**Design review: an antibody Fv against the helical, alanine-rich face of a bacterial monooxygenase**

The target is an antibiotic biosynthesis monooxygenase from Polymorphobacter. The site is mostly helical and offers few handles: alanines (A20, A21, A67, A72, A76, A77, A79) dominate, with I17, F66, M71 and I73 adding greasy bulk, P69 an edge, and K24 and N75 the main polar side chains. A binder must therefore fit a shallow nonpolar surface closely while still finding hydrogen bonds, some of them to the target's backbone. All structures and binding outcomes described here were computed, and none has been tested in the laboratory.

Residues are numbered sequentially along each chain, not by an antibody scheme.

Target sequence: MIIIIARAEVDPEALEIVEAAMAKMMRATWEEPGCISYSMAVEDRERGIISVVERWEDEAAIKRHFAMPHMAIFNAAVAGHGRSMDAKMYDAANERALPA

Starting design, VH and VL: VH: EVQLVESGPALVKPTQTLTLTCSFSGFSVSTSVIYVSWIRQPPGKALEWLALILSNPFYQYITYSSSLKTRLTISKDTSKSQVVLTMTNMDPVDTATYYCARIGVDYDTLTLVLRLWGRGTLVTVSS VL: QPVLTQPPSASGTPGQRVTISCSGSSSNIGKNPVSWYQQVPGTAPKLLIYGNNKRPSGVPDRFSGSKSATSASLAISGLQSEDEADYYCAAGDTTTTIIWVFGGGTKLTVL

In silico complex, binder last:
Amino acid sequence: MIIIIARAEVDPEALEIVEAAMAKMMRATWEEPGCISYSMAVEDRERGIISVVERWEDEAAIKRHFAMPHMAIFNAAVAGHGRSMDAKMYDAANERALPA
Amino acid sequence: EVQLVESGPALVKPTQTLTLTCSFSGFSVSTSVIYVSWIRQPPGKALEWLALILSNPFYQYITYSSSLKTRLTISKDTSKSQVVLTMTNMDPVDTATYYCARIGVDYDTLTLVLRLWGRGTLVTVSS
Amino acid sequence: QPVLTQPPSASGTPGQRVTISCSGSSSNIGKNPVSWYQQVPGTAPKLLIYGNNKRPSGVPDRFSGSKSATSASLAISGLQSEDEADYYCAAGDTTTTIIWVFGGGTKLTVL
């Protein structure tokens, strides 16, 4: 299993457009083979901070995701409003319940 | 205001590789958004979509017409503000006017639109 | 073969209203907005309608578009001699990675 944790900064005045694009992107991504979970949410509206957490079965699923039309449209829609992004990918194993 | 200009050879021999360049005026491409599609039109015939590139500092997406995929390559040259299309193994049936077009986003529908077309360049494939 | 179906020709007299149809499928027009391009002979195509019914700046309001199910229509009211051109519909297609499909074009003659 692969986990992606990302944090993006966008222009705060563009958040209405960015949020609409995020909603469409998430709904389409949830239907992809190999997507375990995919979440983008506004963390700080004044600063335009977006928190992203993704879980994928394997790297092949991520590569297919990058080739999807909804990924291309999302990036085209938000590219002019982005200031920065930090994203890290982690190999994860041995999923278990929280301690009792 | 953005303008697009296609350039390349007017005459190509069968089996040769065609290289076409789409040049932009009105902005720098070193860190810019490059959203371009190629379309062709054989003389007296309909428009045929060929390829697109959507490129920004964080993401690149490239796709080709399924019937021509094995013959086409699209790339960007940010140092020259250009998009390059190559098409291998040219044949007389590939004689056409080749257009590049700027892709824009319709934010109401979150879809892509071919907003501005270049003037086109005629490529004749003949021995 | 073009993926979208248009009549090969249409005609009208100055002042009339003319419509041009465009027929597609659930994977293109059914899911995606339609755009229309005008091509005056010897010139490049020009965007005429996008988002089914929106006009870019500089396109007269006598041009209008509509969509119903898997079909679209371009209407030209108050027909003028300068409207004599080829008209192409286009849409995205979401069944594959292919983004655009075009109609075969309609040659409009102003009588």
């Amino acid at each position: 299993m692969i986990i992606i944790i990302a944090r993006a900064e966008v222009d705060p005045e563009a958040l209405e457009i960015v949020e609409a694009a995020m909603a469409k992107m998430m709904r389409a991504t949830w239907e992809e083979p190999g997507c375990i979970s995919y979440s983008m949410a506004v963390e700080d509206r004044e600063r335009g901070i977006i928190s992203v957490v993704e879980r994928w079965e394997d790297e092949a699923a991520i590569k297919r995701h990058f080739a999807m039309p909804h990924m291309a449209i999302f990036n085209a829609a938000v590219a002019g409003h982005g200031r920065s992004m930090d994203a890290k990918m982690y190999d994860a194993a041995n999923e278990r319940a929280l301690p009792a | 205001e953005v303008q697009l200009v296609e350039s390349g050879p007017a005459l190509v021999k069968p089996t040769q590789t065609l290289t076409l360049t789409c040049s932009f005026s009105g902005f720098s491409v070193s860190t810019s958004v490059i959203y371009v599609s190629w379309i062709r039109q054989p003389p007296g015939k309909a428009l045929e979509w060929l390829a697109l590139i959507l490129s920004n500092p964080f993401y690149q997406y490239i796709t080709y017409s399924s019937s021509l995929k094995t013959r086409l390559t699209i790339s960007k040259d940010t140092s020259k503000s250009q998009v390059v299309l190559t098409m291998t193994n040219m044949d007389p049936v590939d004689t056409a006017t080749y257009y590049c077009a700027r892709i824009g986003v319709d934010y109401d529908t979150l879809t892509l639109v071919l907003r501005l077309w270049g003037r086109g360049t005629l490529v004749t494939v003949s021995s | 073969q073009p993926v979208l179906t248009q009549p090969p020709s249409a005609s009208g007299t100055p002042g009339q209203r003319v419509t041009i149809s465009c027929s597609g499928s659930s994977s293109n027009i059914g899911k995606n907005p339609v755009s229309w391009y005008q091509q005056v002979p010897g010139t490049a195509p020009k965007l005429l309608i996008y988002g089914n019914n929106k006009r870019p700046s500089g396109v007269p309001d006598r041009f209008s578009g509509s969509k119903s199910a898997t079909s679209a229509s371009l209407a030209i009211s108050g027909l003028q001699s300068e409207d004599e051109a080829d008209y192409y519909c286009a849409a995205g297609d979401t069944t594959t990675t292919i983004i655009w499909v075009f109609g075969g074009g309609t040659k409009l003659t102003v009588l």

In this first reference, VH did most of the work. Y59 and Y61 (CDR-H2) covered F66, A67, M71, A72 and N75, while Y107, L110 and L112 (CDR-H3) reached I17, A21, K24, I73 and A77.

Step 1. The replacement was VH T109->Y, in CDR-H3. It was predicted to bind about as tightly as the reference, which was kept. T109 had made a backbone hydrogen bond to target K24; Y109 only grazed that lysine. The larger aromatic side chain may have offset the lost bond, though the contacts do not show how.

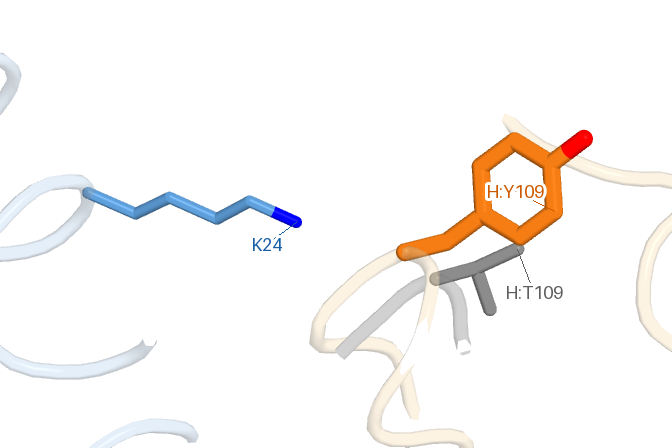
VH T109->Y beside target K24, with the old side chain gray, the new one orange and the target's residues blue. Dashes in these pictures mark polar contacts in a single prediction; the text counts only contacts that most of the models share.

Step 2. VH Y61->H, in CDR-H2, was tried next. It was predicted to bind more weakly, so the reference stayed. Y61 had rested on target A67 and A72. H61 still did, and its side chain gained a hydrogen bond to the backbone of F66, but neighboring Y59 lost its own bond to that same backbone. The new bond probably replaced an old one rather than adding to the total.

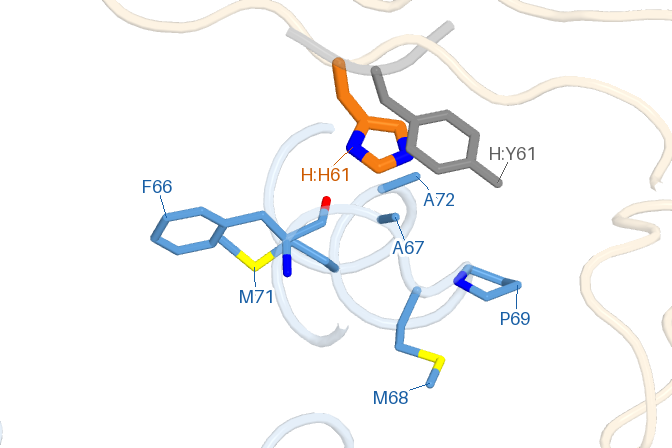
VH Y61->H near target F66, A67 and A72.

Step 3. The same position then received a small side chain, VH Y61->S. The design was predicted to bind far more weakly, and the reference was unchanged. S61 touched A72 but no longer A67, the binder shifted on the target, and Y59 lost its contact with A72. VH F58 moved against G82 instead. Serine is probably too small to fill the space that tyrosine had covered.

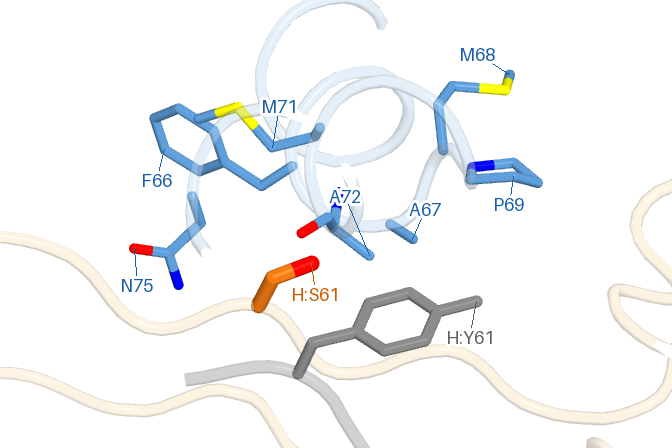
VH Y61->S near target A67, A72 and N75.

Step 4. At the center of CDR-H2, the replacement was VH Y59->D. Binding was predicted to be far weaker, and the reference was retained. Y59 had lain across M71, A72 and N75, with side-chain hydrogen bonds to the backbone of F66 and A72. The model could not place D59 reliably, so its contacts cannot be read. A short, charged side chain is likely a poor substitute on so nonpolar a surface.

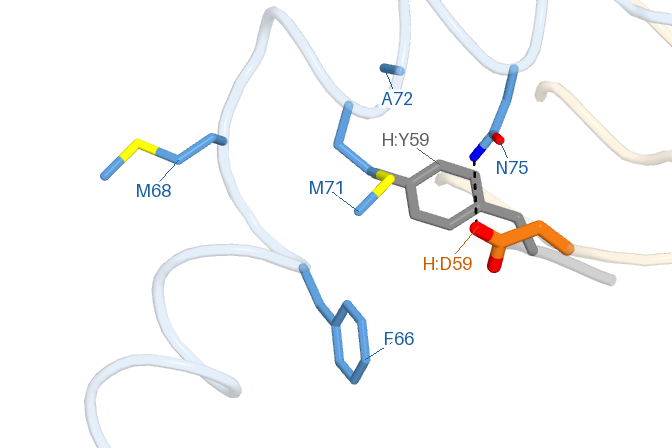
VH Y59->D near target F66, M71, A72 and N75.

Step 5. Three replacements came together: VH S30->K + VH T31->N in CDR-H1, and VL T96->V in CDR-L3. The combination was predicted to bind more tightly than the reference and became the new one. The contacts do not explain why. Neither CDR-H1 residue had a steady target contact before or after, and VL residue 96 only brushed P69 in both forms. The gain belongs to the trio, not to any one member.

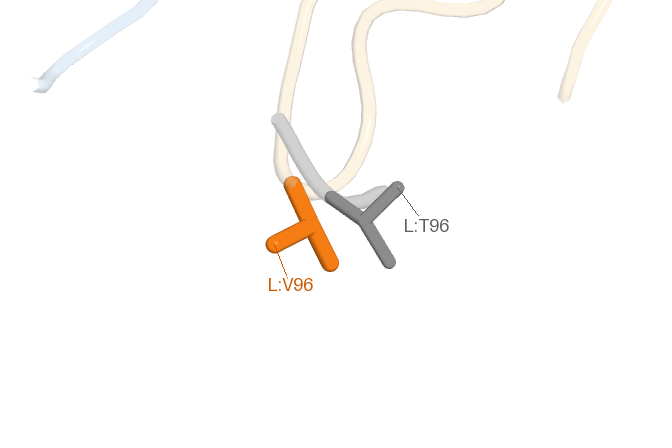
VL T96->V, with no target residue close enough to be drawn.

Step 6. In this updated reference, VH Y59->R was tried. It was predicted to bind far more weakly and was not carried forward. Y59 now held the backbone of F66 through its side chain and still covered M71, A72 and N75. R59 had no dependable position in the model. A long, positively charged side chain probably pays a cost for being buried among nonpolar residues.

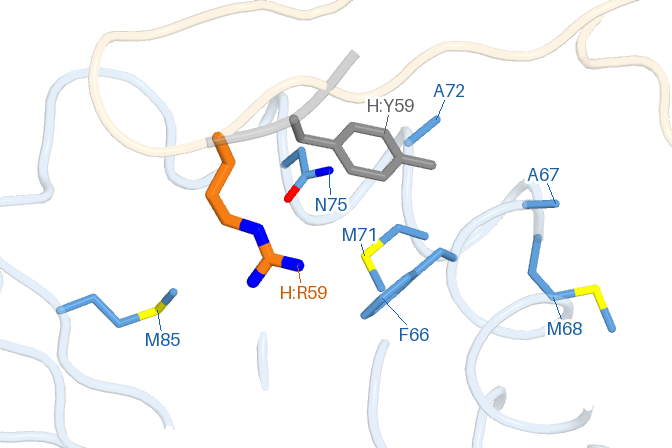
VH Y59->R near target F66, M71, A72 and N75.

Step 7. VH L112->V, in CDR-H3, shortened a greasy side chain. The prediction was far weaker binding, and the reference stood. L112 had pressed on I73, whereas V112 had no steady contact. Nearby, Y107 lost its hydrogen bond to the backbone of A77, while D108 gained a backbone hydrogen bond to K24. Valine is smaller than leucine and probably no longer fills the space beside I73.

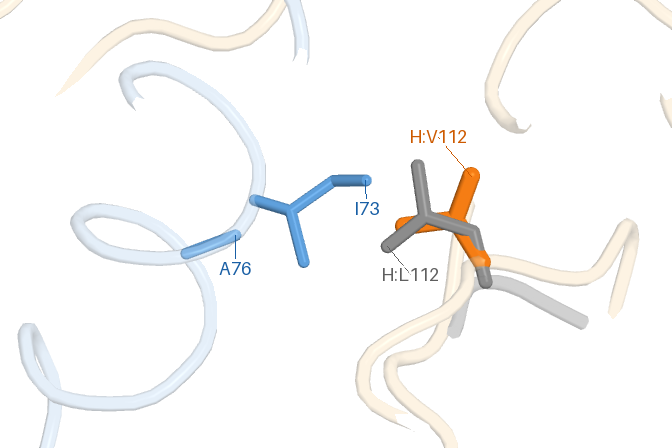
VH L112->V near target I73 and A76.

Step 8. VH F58->K (CDR-H2) + VH Y107->F (CDR-H3) + VL T94->N (CDR-L3) were made together. The set was predicted to bind far more weakly, leaving the reference in place. F58 had no steady contact, Y107 had touched I17 and A77 and bonded to the backbone of A77, and VL T94 had rested on P69. None of the new side chains was placed with confidence. Phenylalanine cannot make tyrosine's hydroxyl bond, but the loss cannot be assigned to that change alone.

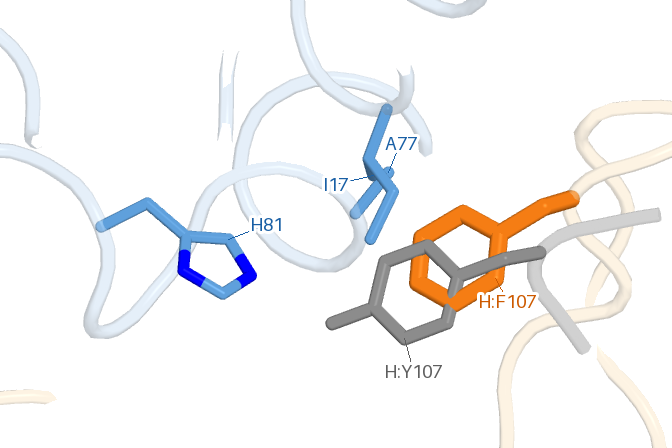
VH Y107->F near target I17, A77 and H81.

Step 9. The replacement was VH L54->H, in CDR-H2. It was predicted to bind far more weakly, so the reference remained. L54 had made only light contact with A72 and A76, and the model gave no trustworthy placement for H54. A polar ring is probably less at home than leucine beside these alanines, although such light contacts do not account for so large a loss.

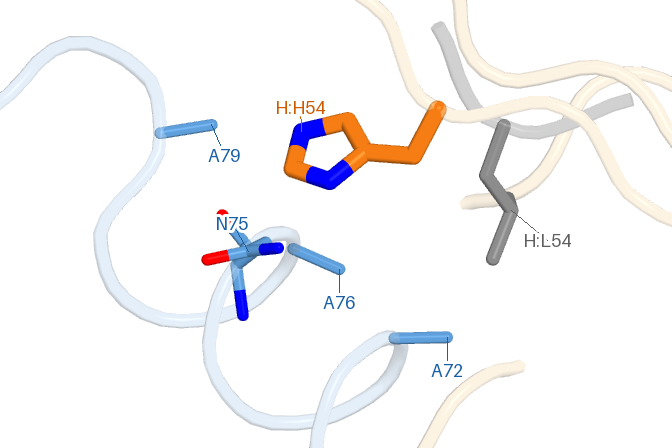
VH L54->H near target A72, N75 and A76.

Step 10. Three VH replacements were combined: Y35->F (CDR-H1) + V105->N + L110->F (both CDR-H3). Together they were predicted to bind far more weakly, and the reference was kept. Y35 had touched A76 and bonded to its backbone, V105 had covered A76 and A77, and L110 had lain on A21 and K24. All three new side chains were poorly defined. Polar asparagine may suit the alanines less well than valine, but the trio's effects cannot be separated.

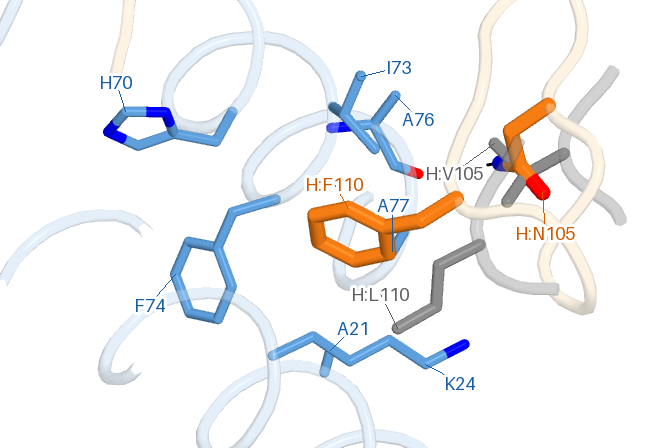
VH L110->F and V105->N near target A21, K24, A76 and A77.

Step 11. VH Y59->G removed the side chain at position 59. The design was predicted to bind far more weakly, and the reference did not change. G59 kept no steady contact where Y59 had covered M71, A72 and N75 and bonded to the backbone of F66. Y107 also lost its bond to the backbone of A77. The simplest reading is that glycine leaves the space empty.

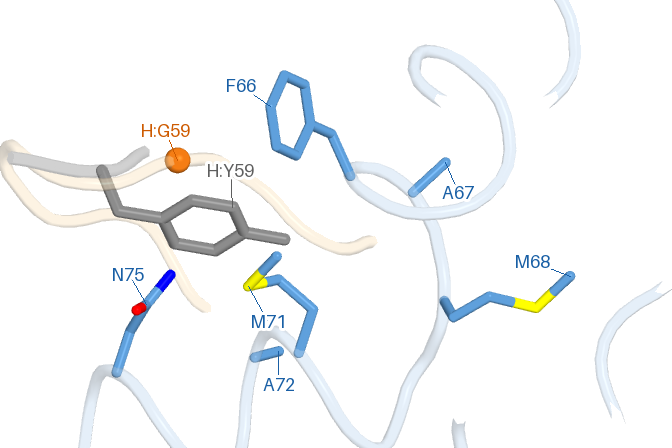
VH Y59->G near target F66, M71, A72 and N75.

Step 12. In CDR-H3, VH Y107->R was tried. It was predicted to bind more weakly, and the reference held. R107 kept contact with I17 and the side-chain bond to the backbone of A77, but no longer covered A77 itself. Elsewhere, Y35 lost its bond to the backbone of A76, and N56 its contact with A79. A flexible, charged chain probably covers alanine less well than an aromatic ring.

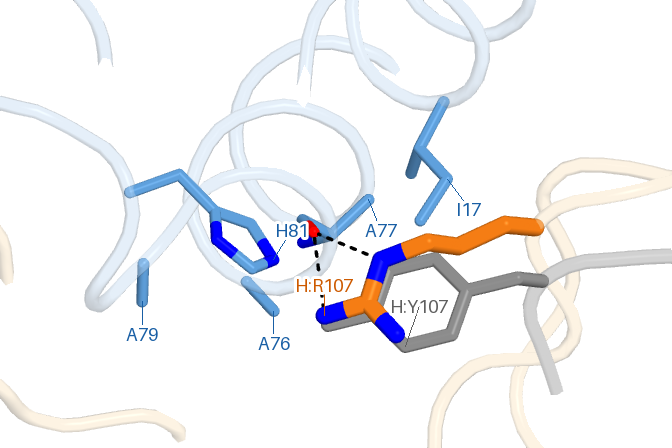
VH Y107->R near target I17, A76 and A77.

Step 13. This combination was VH Y35->N (CDR-H1) + VL T94->P + VL I98->A (both CDR-L3). It was predicted to bind more weakly, and the reference was retained. N35 lost the contacts with A76, P94 still rested on P69, and A98 only skimmed P69 where I98 had covered P69 and I73. The binder shifted: Y59 lost F66, M71 and A72, while L54 gained N75 and A76, and Y61 bonded to the backbone of F66. Alanine's smaller size probably cost coverage, but the share of each replacement is unknown.

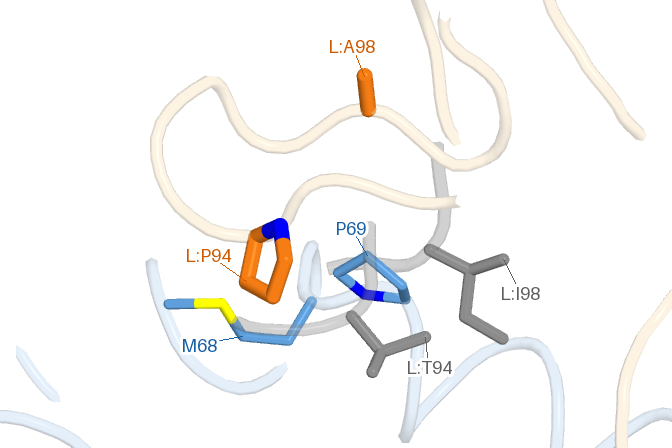
VL I98->A and T94->P near target M68 and P69, with the old binder laid onto the new pose.

Step 14. VH Y59->I put a branched, nonpolar side chain at position 59. Binding was predicted to be weaker, and the reference stayed. I59 touched only N75, losing M71, A72 and the bond to the backbone of F66, although L110 gained contact with F74. Isoleucine is greasy but has neither tyrosine's ring nor its hydroxyl, which probably explains the loss.

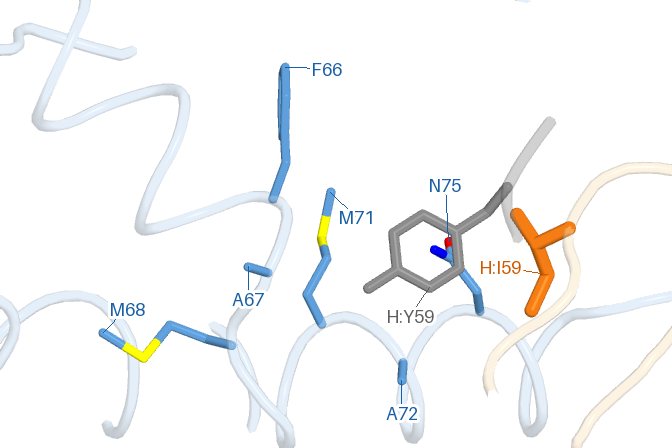
VH Y59->I near target F66, M71, A72 and N75.

Step 15. VH N31->T restored the starting residue in CDR-H1. It was predicted to bind about as tightly as the reference, which was left as it was. Neither side chain had a steady target contact, in keeping with the flat result. N31 therefore seems unlikely to account for much of the gain in step 5.

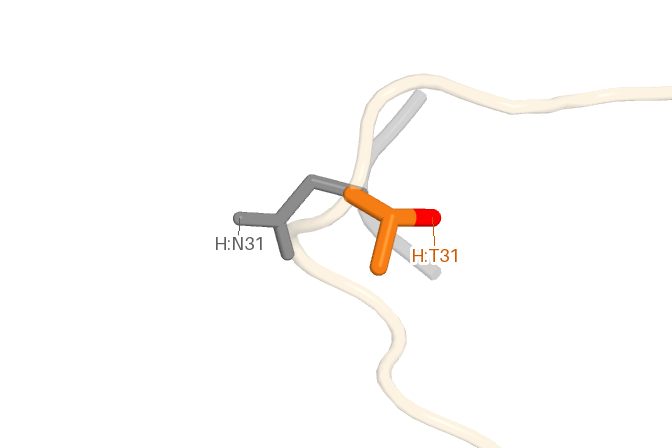
VH N31->T, with no target residue close enough to be drawn.

Step 16. The replacement was VH L110->I, in CDR-H3. It was predicted to bind more tightly and became the reference. L110 had covered A21 and K24; I110 covered these and A20, and added a backbone hydrogen bond to K24. Y107 lost its bond to the backbone of A77. Isoleucine's branched shape probably fits the small alanines well enough to outweigh that loss.

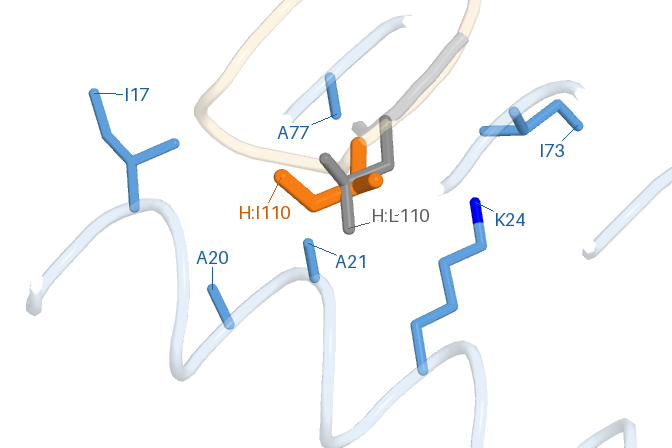
VH L110->I near target A20, A21 and K24.

Step 17. In CDR-L3, VL T97->V was tried. The prediction was far weaker binding, so the reference was unchanged. T97 had just touched P69, V97 just touched A67, and VH Y61 gained contact with A67. These small differences do not explain the size of the loss.

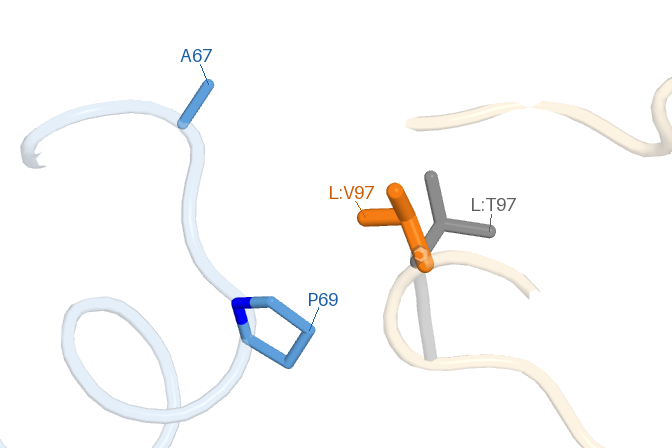
VL T97->V near target A67 and P69.

Step 18. Three VH replacements came together: Y35->N (CDR-H1) + Y59->V + Y61->E (both CDR-H2). They were predicted to bind far more weakly and were not adopted. N35 and V59 had no steady contacts, while E61 traded A72 for contact and a hydrogen bond with N75. The binder shifted, and VL I98 lost P69 and I73. One new polar bond probably could not repay the lost aromatic coverage, though the set does not show which change cost most.

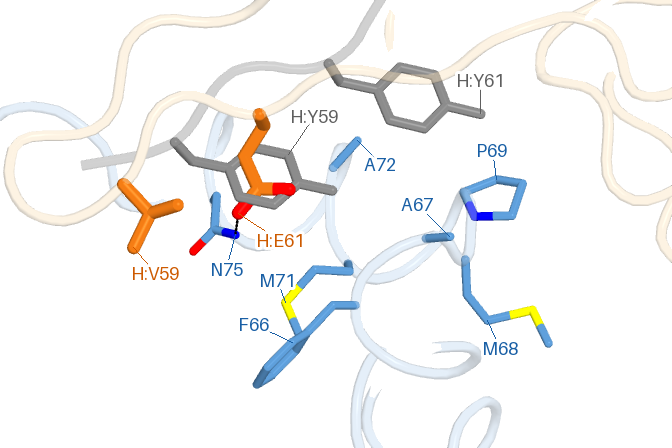
VH Y61->E and Y59->V near target F66, A72 and N75.

The best design overall is the reference from step 16, carrying VH S30->K, T31->N and L110->I with VL T96->V. It is predicted to bind far more tightly than the starting design.

Final design, VH and VL: VH: EVQLVESGPALVKPTQTLTLTCSFSGFSVKNSVIYVSWIRQPPGKALEWLALILSNPFYQYITYSSSLKTRLTISKDTSKSQVVLTMTNMDPVDTATYYCARIGVDYDTITLVLRLWGRGTLVTVSS VL: QPVLTQPPSASGTPGQRVTISCSGSSSNIGKNPVSWYQQVPGTAPKLLIYGNNKRPSGVPDRFSGSKSATSASLAISGLQSEDEADYYCAAGDTTVTIIWVFGGGTKLTVL

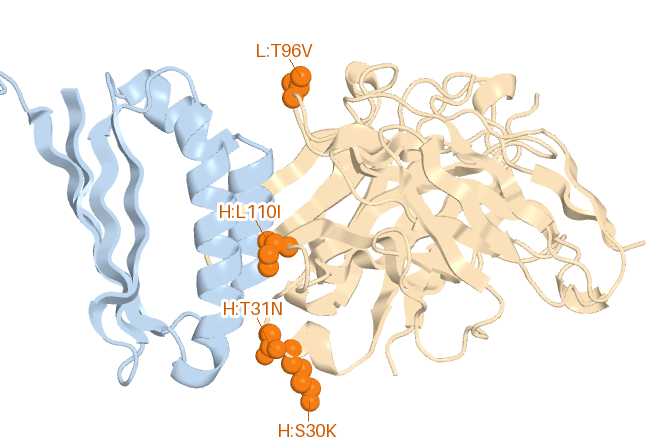
The whole final complex, target pale blue and binder pale orange, with the side chains that differ from the start as orange spheres.

What this target wants from a binder, as far as the predictions favor anything, is close nonpolar and aromatic coverage of its alanine-rich helices. VH position 59 is the clearest case: tyrosine covers M71, A72 and N75 and bonds to the backbone of F66, and aspartate, arginine, glycine and isoleucine were each predicted to be worse. Tyrosine is also favored at VH 61, over histidine and especially serine, and at VH 107 over arginine. The bond from Y107 to the backbone of A77 is not essential, since the best design lacks it.

Leucine is favored at VH 112, against I73, and at VH 54, near A72. At VH 110, isoleucine is preferred to leucine beside A20, A21 and K24. VH 109 tolerated tyrosine as well as threonine. VL T97 is worth keeping, for reasons the contacts do not reveal.

Other lessons are less certain. Y35 and V105 in VH, and T94 and I98 in VL, were changed only in combinations, so keeping them is a cautious choice. The benefit of K30 and V96 has not been separated. The predictions advise against charged, very small or shortened side chains at the central VH contacts, and against assuming that a new hydrogen bond will repay lost coverage.